Interviewer: The target is a DUF2283 domain-containing protein from an Actinomycetes bacterium: MSTFTLEPELGVAYFKFSESKIDRTVELNPDLNIDLDADGKPVGIEFLRSSPTVPFDRLRDEFAFKLSELDLIRRVLPTI

The starting nanobody, numbered sequentially, is: QVQLVESGGGVVQPGRSLRLSCAASGSISSFLVIGWYRQAPGKQRELVASINQPGDIINYADSVKGRFTISRDNSKNTMYLQMNSLKPEDTAVYYCYALDRSLFRSGNRPESDYWGQGTQVTVSS

How does it sit?

Designer: CDR3 lays F104 across the target's strands, while R101, R105 and R109 pair with target carboxylates. Binder V33, L47 and Y97 surround target L10, in a helix. These structures and all effects on binding are computed, so they are plausible guesses rather than measurements.

Interviewer: Binder R105 touches target Y14 and I22, hydrogen-bonds to T25 and salt-bridges D35 and E46. Does R105L raise, lower or preserve binding?

Designer: Lowers it, by prediction. Leucine touches target Y14 and E46. Binder R101 takes over T25 and D35, apparently without fully compensating.

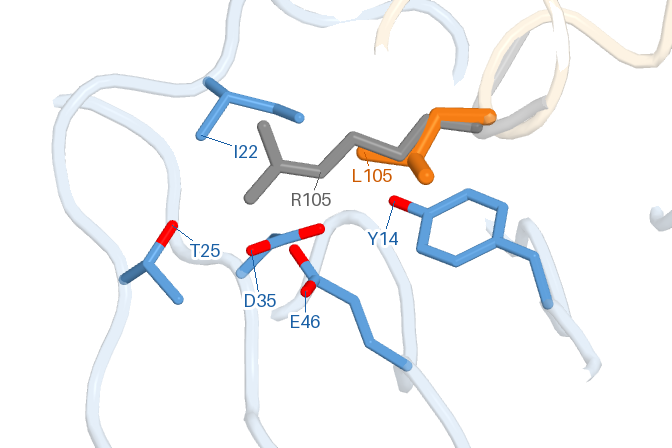
R105L beside target Y14, D35 and E46, with the old side chain gray, the new orange and the target blue. Each close-up shows one of several predicted models, with close polar atoms joined by dashes; the text goes by what most predictions agree on, which may be fewer bonds.

Interviewer: Binder F104 covers target T5, E7, V12, A13 and Y14. Which way, if any, would F104L move binding?

Designer: Sharply downward, in the model. Leucine loses target T5 and E7, probably being too small to span the patch.

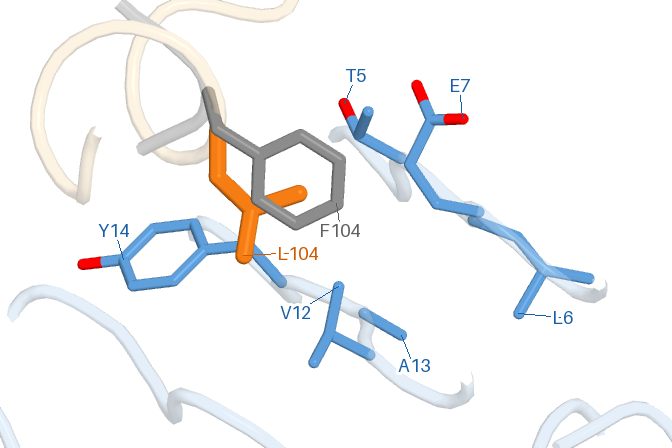
F104L with target T5, E7, V12 and Y14.

Interviewer: Binder R101 salt-bridges target E46, and S106 grazes target K16. Do R101T and S106N strengthen binding?

Designer: No, predicted binding weakens greatly, with no reliable placement. Losing the charge pair may matter, but the mutations aren't separated.

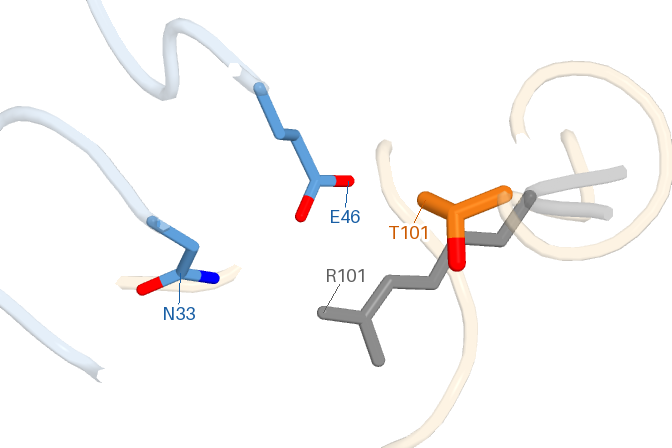
R101T with target N33 and E46.

Interviewer: Binder N59 brushes target L10, and R105 pairs with target D35 and E46. Is binding better with N59H and R105F?

Designer: No, it's predicted to be far worse. Histidine skims target E9 and L10. Phenylalanine contacts target Y14, E46 and L48, with a backbone hydrogen bond to Y14, but cannot form salt bridges.

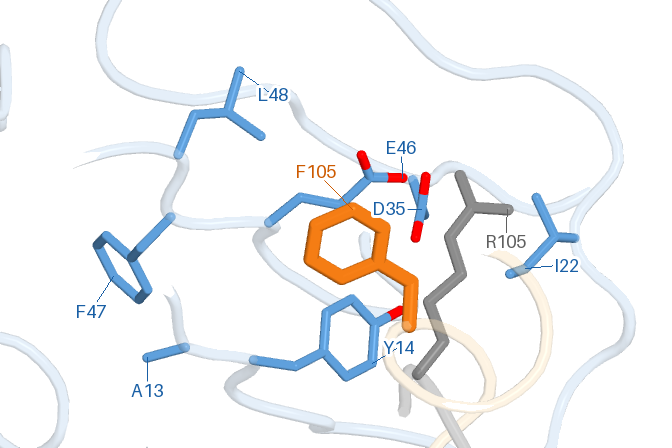
R105F with target Y14, E46 and L48.

Interviewer: Y97L changes a contact with target L10, and R105V that same arginine. Is this mutant tighter or looser?

Designer: Much looser, computationally, and its position is uncertain. Both side chains shrink, so either could be responsible.

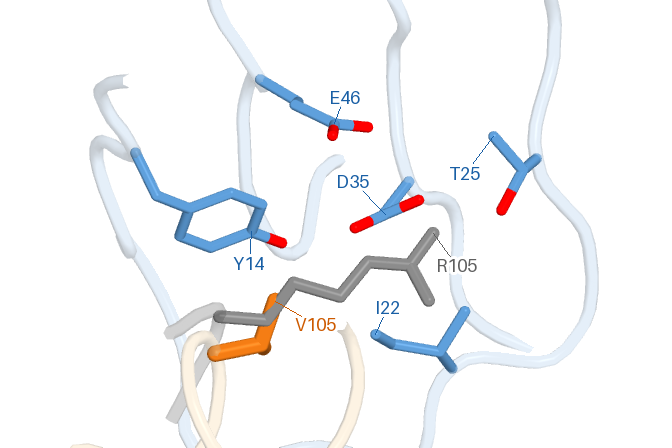
R105V with target Y14, D35 and E46.

Interviewer: Your verdict on R105F alone: tighter, looser or the same?

Designer: Far looser, as modelled, without a dependable fit. The N59H partner wasn't needed for a large loss; a ring seems unsuited to this acidic spot.

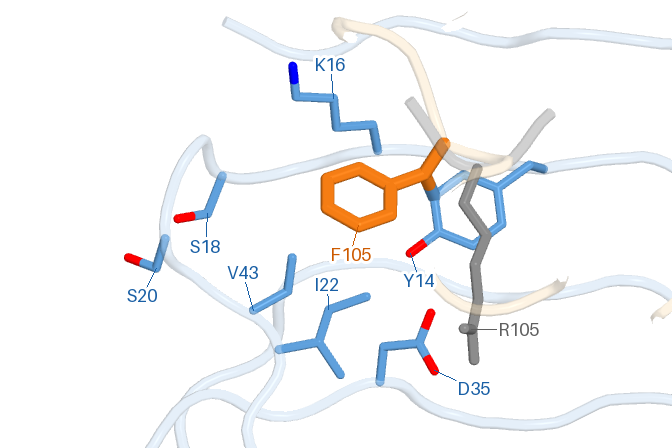
R105F with target Y14, I22 and D35.

Interviewer: Consider R105G with R109N, where R109 touches target T5 and salt-bridges E7. Is binding raised, lowered or preserved?

Designer: Greatly lowered, by prediction, with no settled arrangement. Both charges go, plausibly leaving CDR3 poorly anchored.

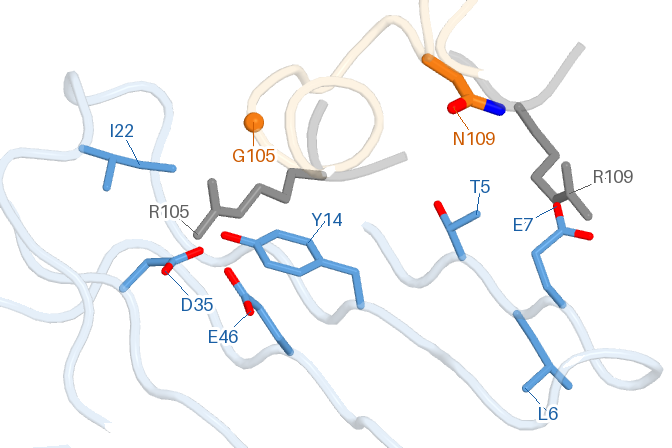
R105G and R109N with target E7, D35 and E46.

Interviewer: Binder S102 has no lasting contact, and S106 grazes target K16. Where would S102D and S106G move binding?

Designer: Upward, in the model, making this the best design so far. Neither gains contacts, but binder F104 reaches target L6, while R105 releases target E46. The loop may settle differently, though neither mutation can be credited alone.

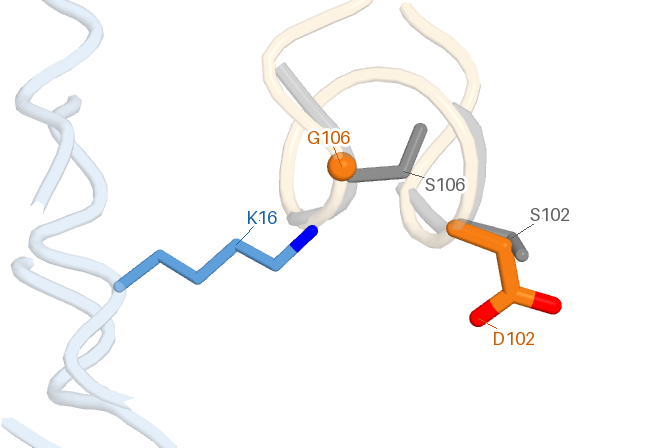
S102D and S106G with target K16.

Interviewer: Binder L32 touches target V12 and E46, and R101 pairs with that E46. Do L32V and R101K strengthen binding over the new best?

Designer: No, expected binding weakens greatly, and the placement is unreliable. Both keep their chemical class but shorten, so reach may matter.

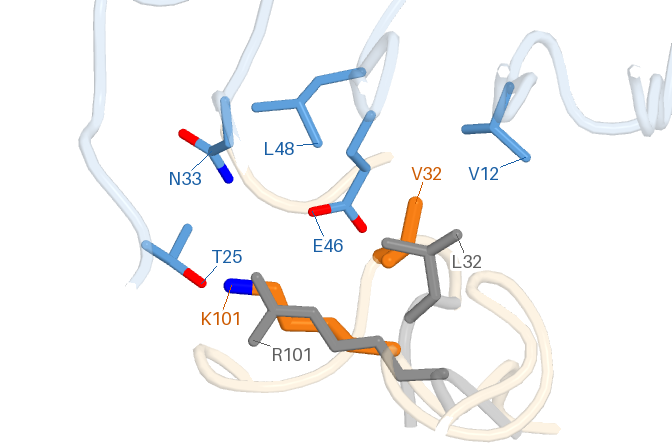
L32V and R101K with target V12 and E46.

Interviewer: Binder N52, in CDR2, makes no steady contact. Is binding better with N52L?

Designer: Yes, it's predicted to be better, and we keep it. Leucine meets target V12 and L48, and binder P54 also reaches L48. Covering that hydrophobic surface probably outweighs losing R105's hydrogen bond to target T25.

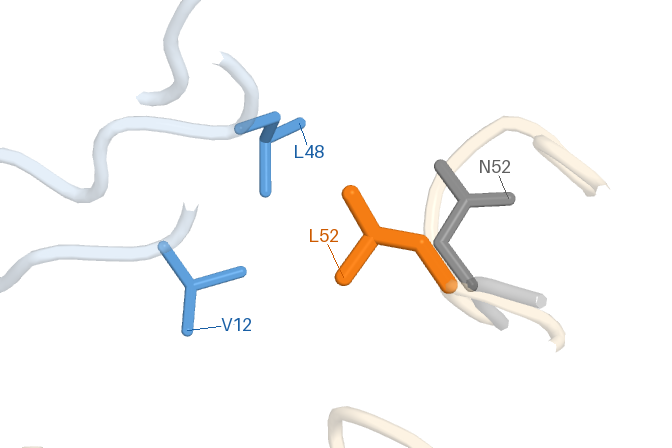
N52L with target V12 and L48.

Interviewer: Binder F31 lacks steady contact, while P54 touches target L48. With F31L and P54V, tighter or looser?

Designer: Tighter, by prediction, so both join the best design so far. V54 keeps target L48 and L31 stays uninvolved. Binder R105 regains target T25, while L52 leaves target V12. These contacts don't clearly explain the gain.

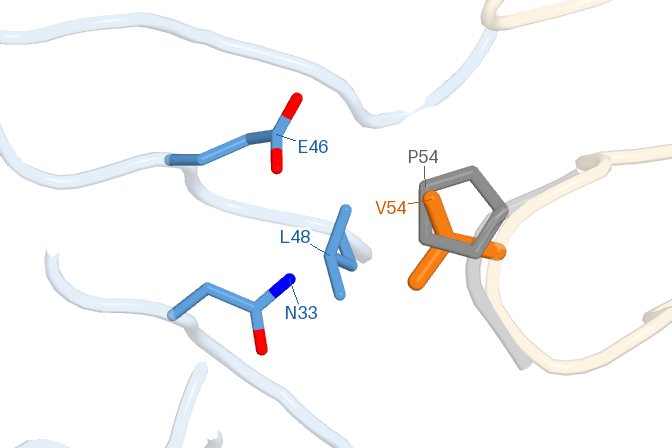
P54V with target E46 and L48.

Interviewer: Binder L32 now rests on target V12. Your verdict on L32A?

Designer: Much looser, as modelled. Alanine loses that contact, and binder F104 loses target L6. Binder L52 returns to V12, but apparently cannot replace the missing bulk.

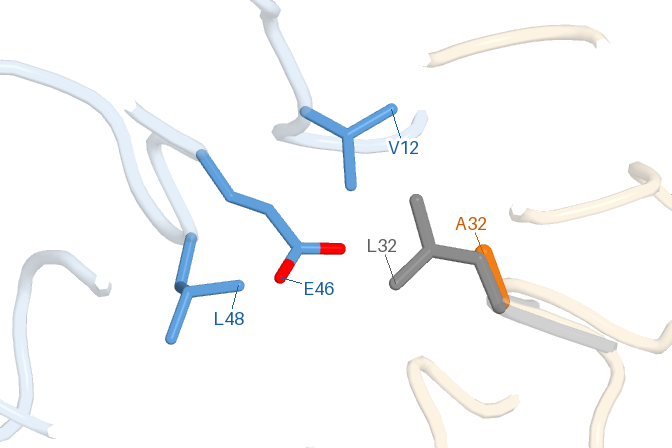
L32A with target V12 and L48.

Interviewer: Consider L32R, facing target V12, with R105K, facing target D35. Do they raise, lower or preserve binding?

Designer: Lower it greatly, by prediction, leaving no trustworthy fit. Charge against valine and lysine's shorter reach are both suspects.

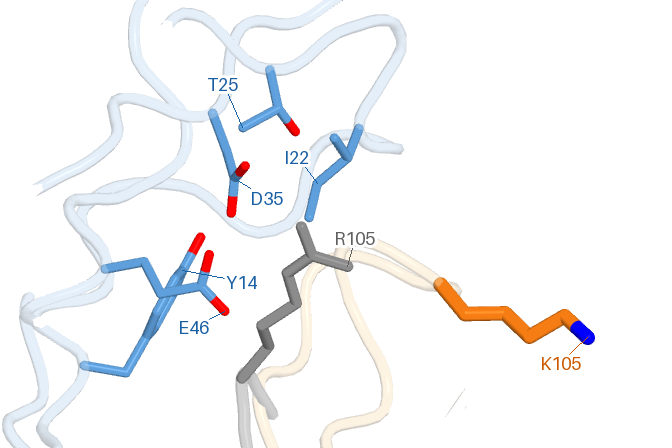
R105K, overlaid on the earlier design's pose, with target Y14, T25 and D35.

Interviewer: R101W replaces the partner of target E46. Which way does binding move?

Designer: Far downward, in the model. Tryptophan touches target Y14 and hydrogen-bonds to E46, while binder R105 trades target T25 for E46. A bulky neutral donor seems a poor substitute for arginine.

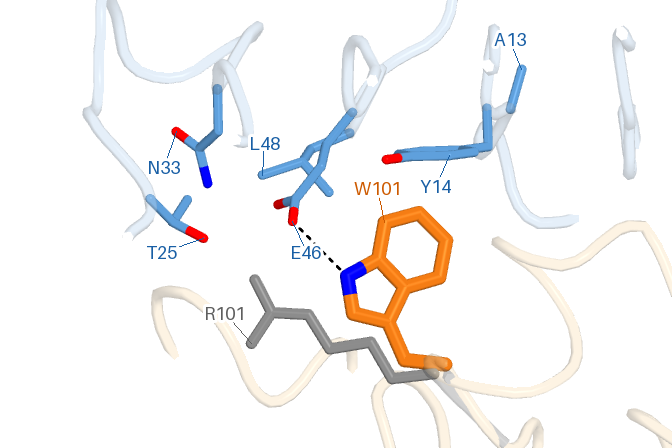
R101W with target Y14, T25 and E46.

Interviewer: Binder F104 spans the strands, and R109 holds target T5, E7 and the L6 backbone. Do F104L and R109Y strengthen binding?

Designer: No, computed binding weakens. Leucine keeps only target V12 and Y14, and tyrosine moves to target I22. Binder V33 and Y97 lose target L10, suggesting the whole interface shifts.

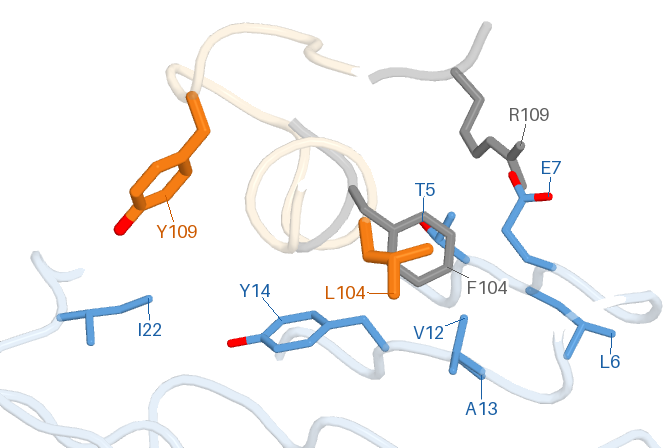
F104L and R109Y with target E7, V12, Y14 and I22.

Interviewer: R101K alone keeps a positive charge opposite target E46. Is binding better?

Designer: No, it's predicted to be far worse. Lysine makes no lasting contact, and binder R105 takes up target E46, leaving I22 and T25. Charge alone appears insufficient.

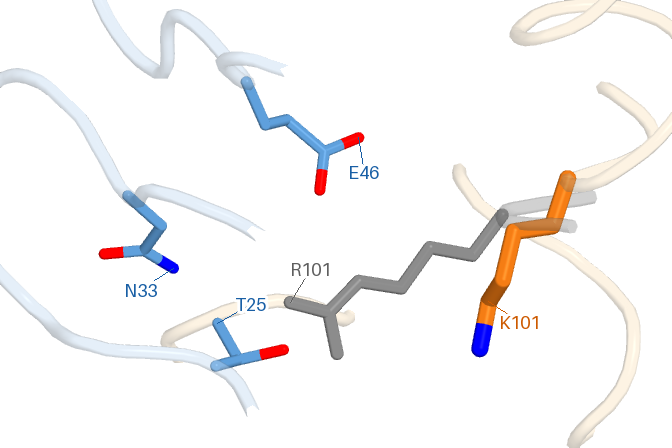
R101K with target T25 and E46.

Interviewer: And R101H at that site, tighter or looser?

Designer: Looser, by prediction, though less so than with lysine or tryptophan. Histidine hydrogen-bonds to target E46, perhaps partly replacing the salt bridge without tryptophan's bulk. Binder R105 again loses target T25.

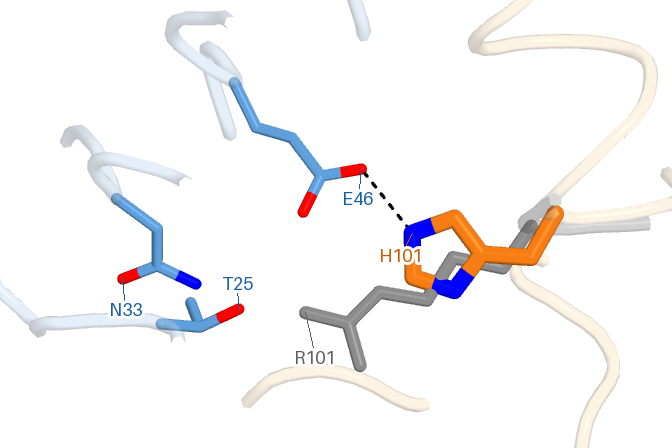
R101H with target T25 and E46.

Interviewer: F104Y adds a hydroxyl to the ring covering the target's strands. Your verdict?

Designer: Looser, as modelled. Tyrosine hydrogen-bonds to the backbone of target T5 but loses L6, and binder R109 slips off T5. The hydroxyl may disturb a close fit.

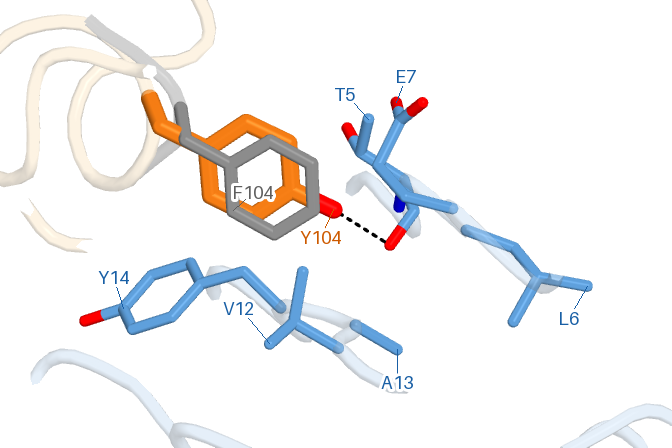
F104Y with target T5, L6 and Y14.

Interviewer: Consider L32V with G107R, where L32 touches target V12 and G107 skims target T5. Is binding raised, lowered or preserved?

Designer: Greatly lowered, by prediction, with an uncertain placement. A shorter residue at 32 could matter, as with alanine, but so could replacing the flexible glycine.

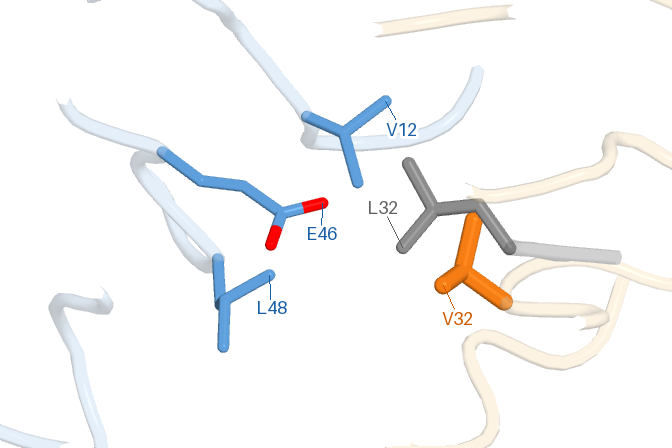
L32V with target V12 and L48.

Interviewer: Which design is best overall?

Designer: The one carrying F31L, N52L, P54V, S102D and S106G. It has a confidently modelled interface and is predicted to bind far better than the start: QVQLVESGGGVVQPGRSLRLSCAASGSISSLLVIGWYRQAPGKQRELVASILQVGDIINYADSVKGRFTISRDNSKNTMYLQMNSLKPEDTAVYYCYALDRDLFRGGNRPESDYWGQGTQVTVSS

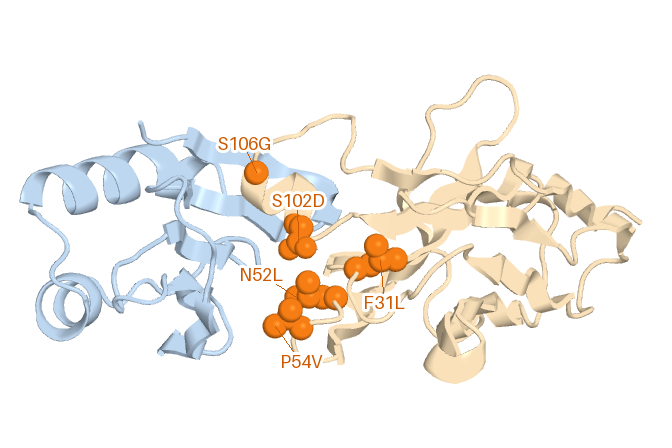
The final complex, target pale blue and binder pale orange, with changed side chains as orange spheres.

Interviewer: What does this target want from a binder?

Designer: The predictions favor phenylalanine at 104 across the target's strands, with arginines at 101 and 105 facing target E46 and D35. Arginine at 109 pairs with target E7, though it was never changed alone. They also favor hydrophobic cover: L32 on target V12, L52 and V54 on target L48, and V33, L47 and Y97 around target L10. The gains came from changing residues with little or modest contact. The predictions argue against shrinking L32, shrinking or hydroxylating F104, and replacing R101 or R105; at 101, even lysine falls short.